Interviewer: This site poses a chemical problem: exposed hydrophobic side chains on a helix and its neighbouring loops sit beside acidic groups and open backbone, and a nanobody has to accommodate them all. The target is a DUF2093 domain-containing protein from Pseudomonadota.

Target sequence: MLNKLGLSGHGEAKVEYLDGDFRIISPGAYVLCAVTGERIPLEQLSLWSVDRQEAYATPQIALERTFPNAAKKKA

Starting nanobody, numbered sequentially along the chain: QLQLVESGGGLVQAGGSMRLSCAASGTSNTNVMGWHRQAPGKQRELVAKVLNGVTSYDDSVKGRFTISRDNTKNTVYLQMNSLKVEDTAVYYCAAGSQNHNSWSYWGQGTQVTVSS

Designer: All structures and binding effects here come from prediction, not measurement.

Interviewer: What does Asn101Ser do in the binder's CDR3?

Designer: It scores above the start and becomes the baseline. Asparagine rests against target Thr66; serine keeps that contact and adds a hydrogen bond to its backbone, which may explain the gain.

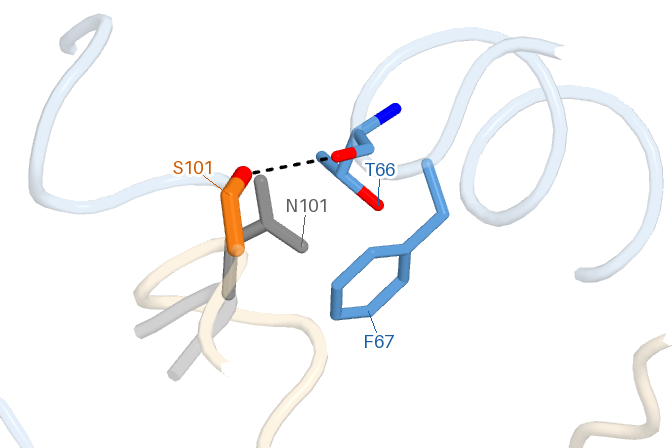
Asn101Ser beside target Thr66 and Phe67, with the old side chain gray, the new orange and target residues blue. Dashes in these pictures mark polar contacts in a single prediction; a bond that most other predictions lack is treated as absent in the text.

Interviewer: And Asp58Met in CDR2 with Trp103Tyr in CDR3?

Designer: The pair scores far below the baseline. Methionine loses aspartate's hydrogen bond to the target's Ala71 backbone and only grazes its Asn69. Tyrosine still meets target Phe67, with a smaller ring. Either change could be responsible.

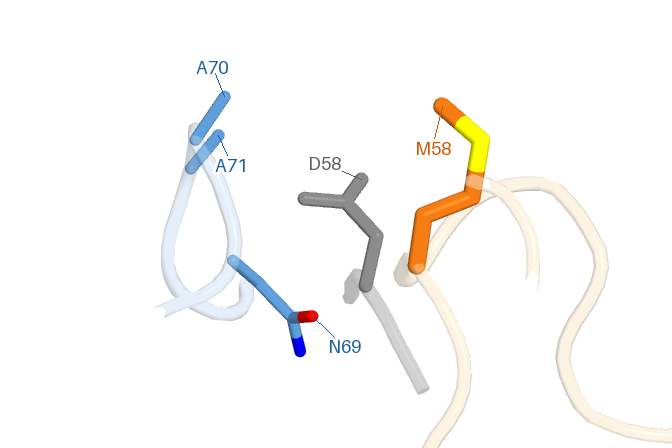
Asp58Met with target Asn69, Ala70 and Ala71.

Interviewer: What about Lys49Asp in CDR2 with Ser97Thr in CDR3?

Designer: They are expected to reduce affinity sharply, and no reliable pose emerges. Binder Lys49 lies against target Leu63 and Phe67 and forms a salt bridge with Glu64, which aspartate might repel. Binder Ser97 only skims Phe67, but its replacement could also matter.

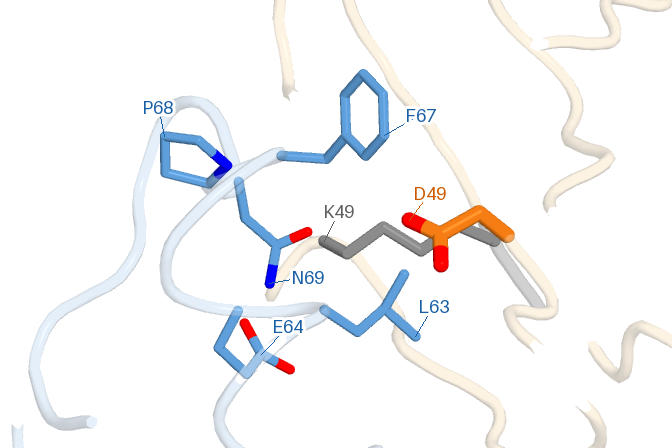
Lys49Asp overlaid on the baseline pose, with target Leu63, Glu64 and Phe67.

Interviewer: How does Thr55Asn fare in CDR2?

Designer: It scores far below the baseline, with no dependable placement. Threonine hardly reaches target Gln60 and Leu63, so the contacts don't explain this.

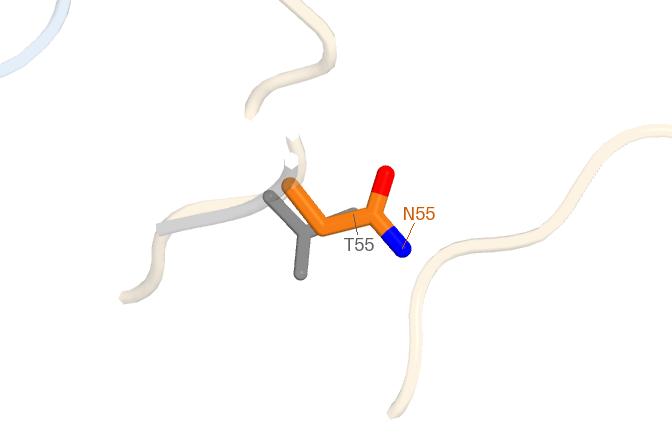
Thr55Asn overlaid on the baseline pose.

Interviewer: And Gln98His in CDR3?

Designer: Reduced affinity is expected. Glutamine hydrogen-bonds to the target's Trp48 backbone and lies against its Ala62 and Thr66. Histidine touches target Leu47 instead, suggesting that the rigid ring fits the helix less well.

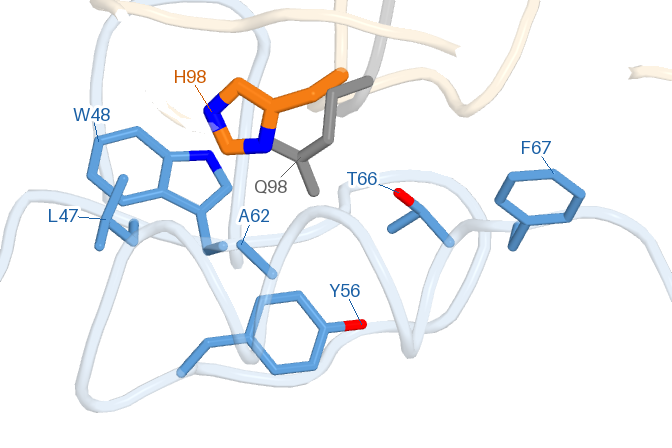
Gln98His among target Leu47, Trp48, Ala62 and Thr66.

Interviewer: This round combines Val32Ile in CDR1 with Trp103Met. What happens?

Designer: It scores far below the baseline. Both original residues touch target Phe67, and the variant cannot be placed reliably. Losing tryptophan's broad ring may hurt, but this round doesn't separate the changes.

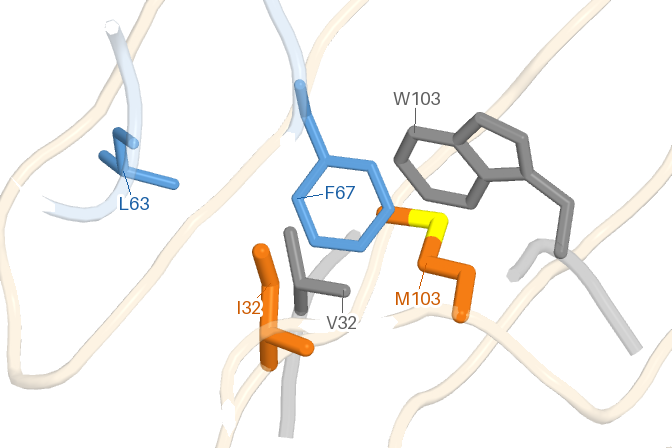
Val32Ile and Trp103Met near target Leu63 and Phe67.

Interviewer: What of Ser56Tyr in CDR2 with His100Tyr in CDR3?

Designer: They are expected to reduce affinity greatly, leaving the pose uncertain. Serine hydrogen-bonds to target Glu64, and histidine to target Asp19. The larger rings may not fit beside those acids.

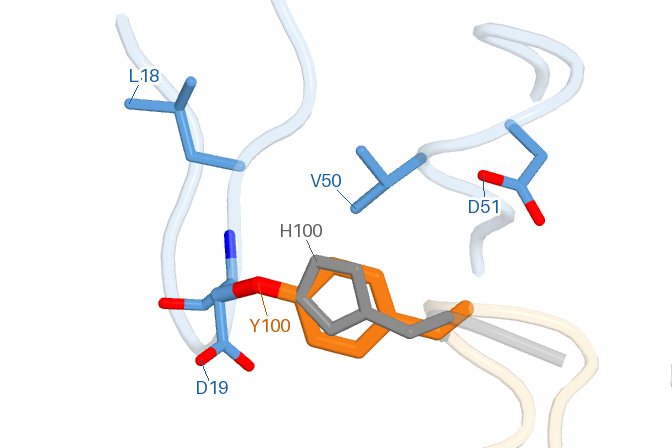
His100Tyr with target Asp19, Val50 and Asp51.

Interviewer: And Lys49Gln alone?

Designer: That scores below the baseline. On the target, glutamine keeps the Leu63 contact and the bond to Phe67's backbone, but loses the Glu64 salt bridge, an Asn69 hydrogen bond and packing against Phe67. It seems to offer little in exchange.

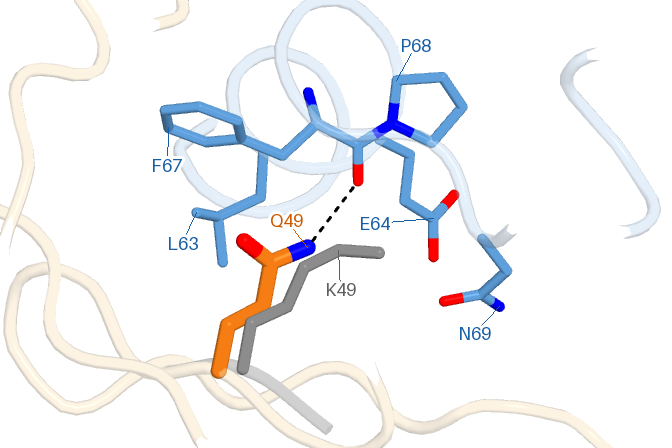
Lys49Gln beside target Leu63, Glu64, Phe67 and Asn69.

Interviewer: What does Ser97Trp do?

Designer: It scores far below the baseline, without a trustworthy pose. Serine's faint contact with target Phe67 explains little, though tryptophan's bulk might distort CDR3.

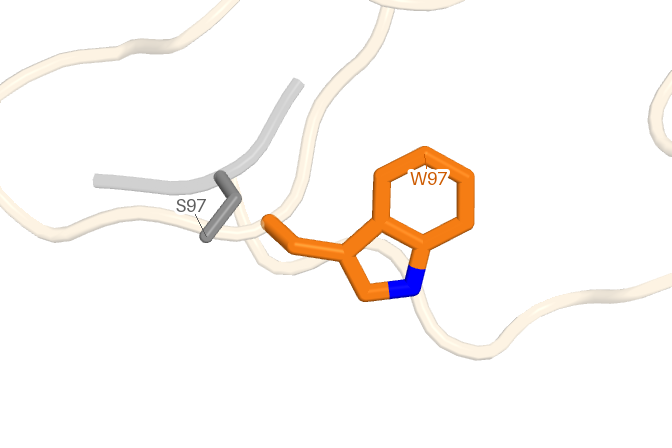
Ser97Trp overlaid on the baseline pose.

Interviewer: And Val32Asp?

Designer: A large reduction in affinity is expected. Valine rests on target Phe67, while the variant has no settled placement. Burying a charge against that ring would probably be costly.

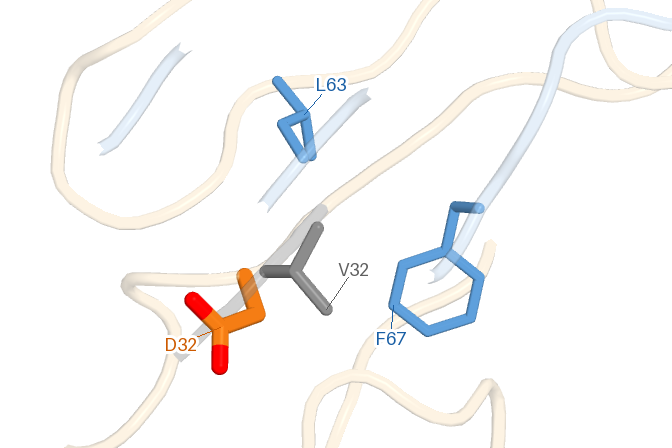
Val32Asp overlaid on the baseline pose, near target Leu63 and Phe67.

Interviewer: How about Ser56Arg with Trp103Phe?

Designer: Together they score far below the baseline. In principle arginine could pair with target Glu64, serine's partner, and phenylalanine could replace tryptophan against target Phe67, but no reliable pose supports either idea.

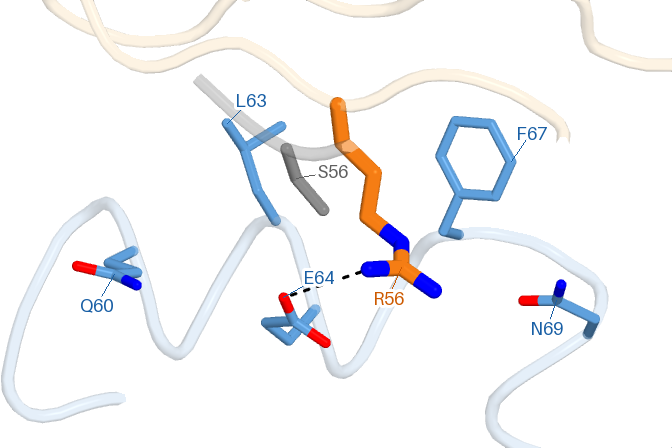
Ser56Arg with target Leu63, Glu64 and Phe67.

Interviewer: What happens with Leu51Tyr in CDR2?

Designer: It is expected to reduce affinity. Leucine touches target Pro59 and Leu63, and tyrosine trades Pro59 for Leu47. The pose shifts, perhaps to accommodate the ring, so binder Val32 leaves target Phe67 and binder Lys49 loses its salt bridge.

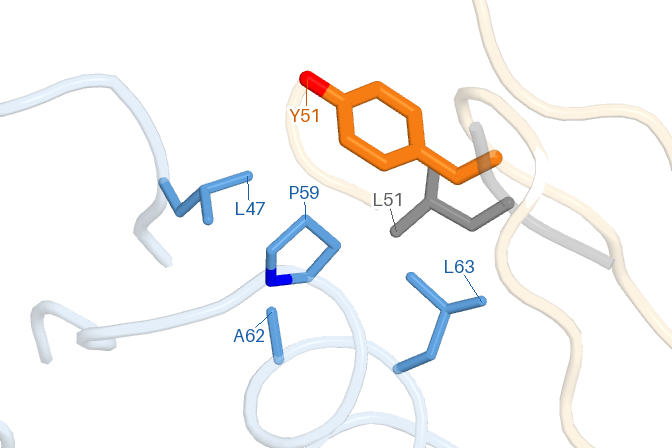
Leu51Tyr among target Leu47, Pro59 and Leu63.

Interviewer: And Asn99Trp with Ser101Phe, both in CDR3?

Designer: This variant scores far below the baseline, and its placement is unclear. Binder Asn99 bonds backbone to backbone with target Val50, while Ser101 bonds to target Thr66. Phenylalanine lacks serine's hydroxyl, and two large rings may crowd the loop.

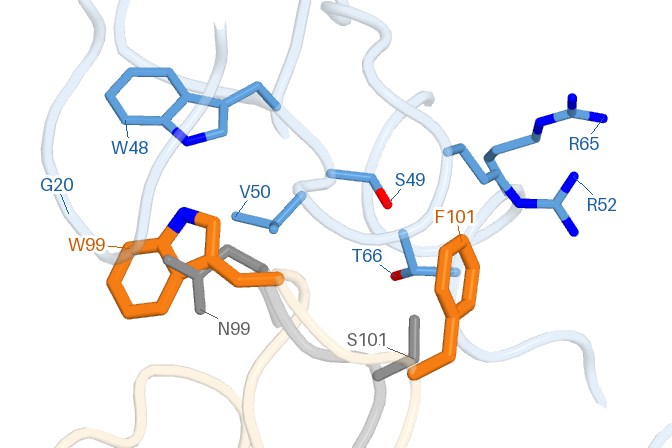
Asn99Trp and Ser101Phe near target Trp48, Val50 and Thr66.

Interviewer: What about His100Lys?

Designer: It is expected to enhance affinity and joins the baseline. Histidine hydrogen-bonds to target Asp19 and touches Val50. Lysine gives up Val50 but forms a salt bridge with Asp19, so a full positive charge probably suits this acidic loop.

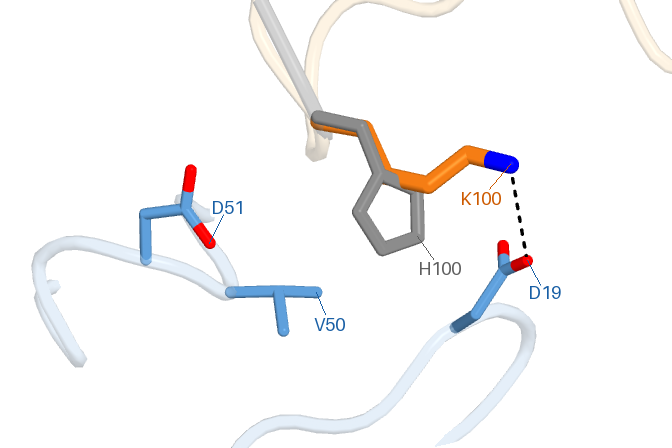
His100Lys beside target Asp19, Val50 and Asp51.

Interviewer: And Gln98Ile with Asn99Phe?

Designer: The pair scores above the baseline, and both carry forward. Isoleucine loses glutamine's hydrogen bond but adds target Leu63 and Phe67 to its Ala62 and Thr66 contacts. Phenylalanine keeps the backbone bond to target Val50 and lies against Gly20 and Trp48. Their added nonpolar packing may outweigh binder Ser101 losing its hold on target Thr66.

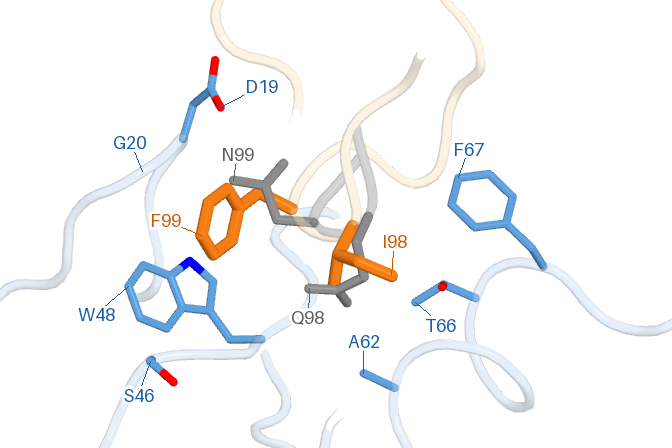
Gln98Ile and Asn99Phe with target Gly20, Trp48, Ala62 and Thr66.

Interviewer: How do Phe99Tyr and Ser101Trp fare?

Designer: They score far below the baseline. Where serine makes little contact, tryptophan hydrogen-bonds to target Ser49 and Tyr56. But the new tyrosine loses target Gly20, and binder Ile98 leaves target Ala62, Leu63 and Phe67. The added contacts seem to displace more valuable ones.

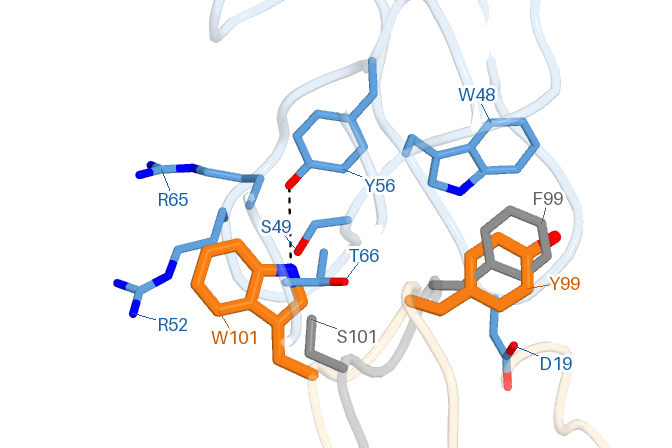
Phe99Tyr and Ser101Trp near target Trp48, Ser49, Tyr56 and Thr66.

Interviewer: What about Val32Ile with Lys49Val?

Designer: Enhanced affinity is expected, and both enter the baseline. Isoleucine stays on target Phe67. The new valine sheds lysine's polar bonds but, unlike glutamine, keeps packing against both target Leu63 and Phe67. Covering these without burying a charge may help, though neither change earns the credit alone.

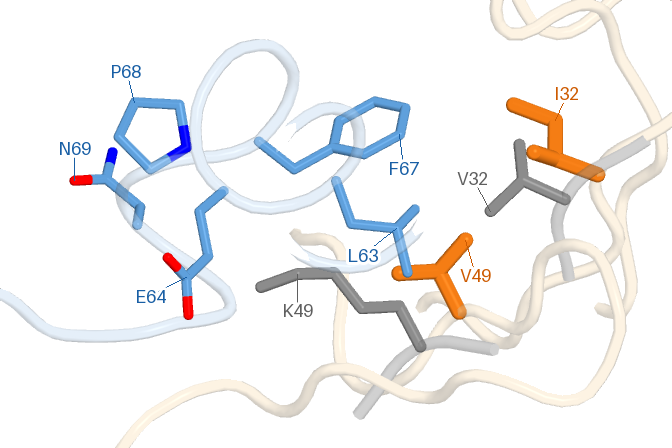
Lys49Val and Val32Ile beside target Leu63, Glu64 and Phe67.

Interviewer: And Ser56Met?

Designer: It scores about level with the baseline, so serine stays. Serine now touches target Leu63; methionine also reaches Glu64 and Phe67, without a clear predicted benefit.

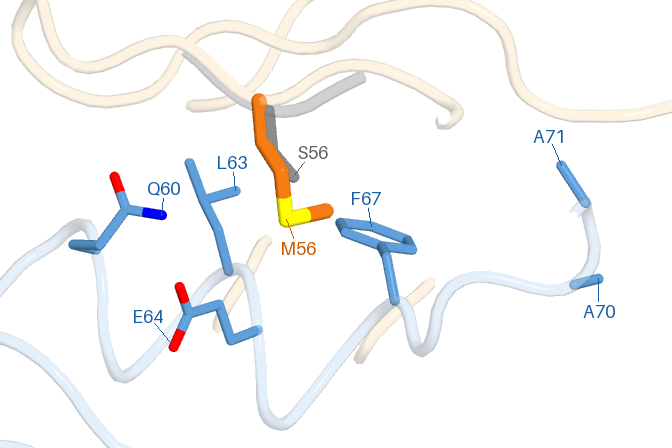
Ser56Met with target Leu63, Glu64 and Phe67.

Interviewer: Which design ranks highest overall?

Designer: The one carrying Val32Ile, Lys49Val, Gln98Ile, Asn99Phe, His100Lys and Asn101Ser. It scores far above the start, with a confidently predicted interface.

Its sequence: QLQLVESGGGLVQAGGSMRLSCAASGTSNTNIMGWHRQAPGKQRELVAVVLNGVTSYDDSVKGRFTISRDNTKNTVYLQMNSLKVEDTAVYYCAAGSIFKSSWSYWGQGTQVTVSS

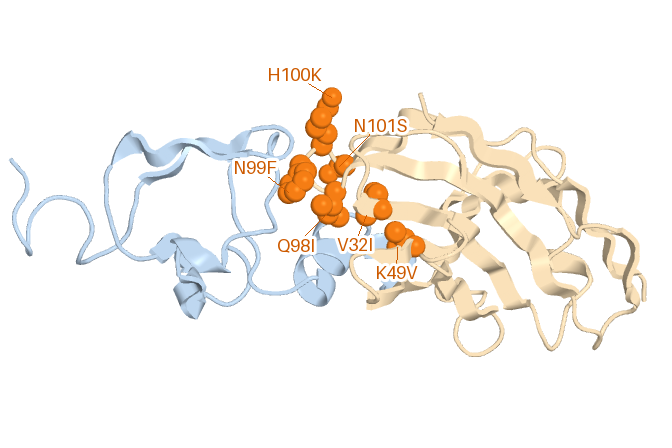
The final complex, target pale blue and binder pale orange, with side chains that differ from the start as orange spheres.

Interviewer: So what does this target want from a binder?

Designer: The predictions favor nonpolar cover around target Leu63 and Phe67, supplied by binder Ile32, Leu46, Val49, Leu51 and Trp103. In CDR3 they favor aliphatic Ile98 against the helix, together with aromatic Phe99 against target Gly20 and Trp48, its backbone bonded to target Val50. They also favor a positive Lys100 beside target Asp19 and small residues at binder positions 97 and 101.

On the binder, they argue against aspartate at 32, glutamine at 49, tyrosine at 51, asparagine at 55, tryptophan at 97 and histidine at 98. An acid at 49, large rings at 101 and replacements for Trp103 also look unfavorable, though that evidence comes only from paired changes.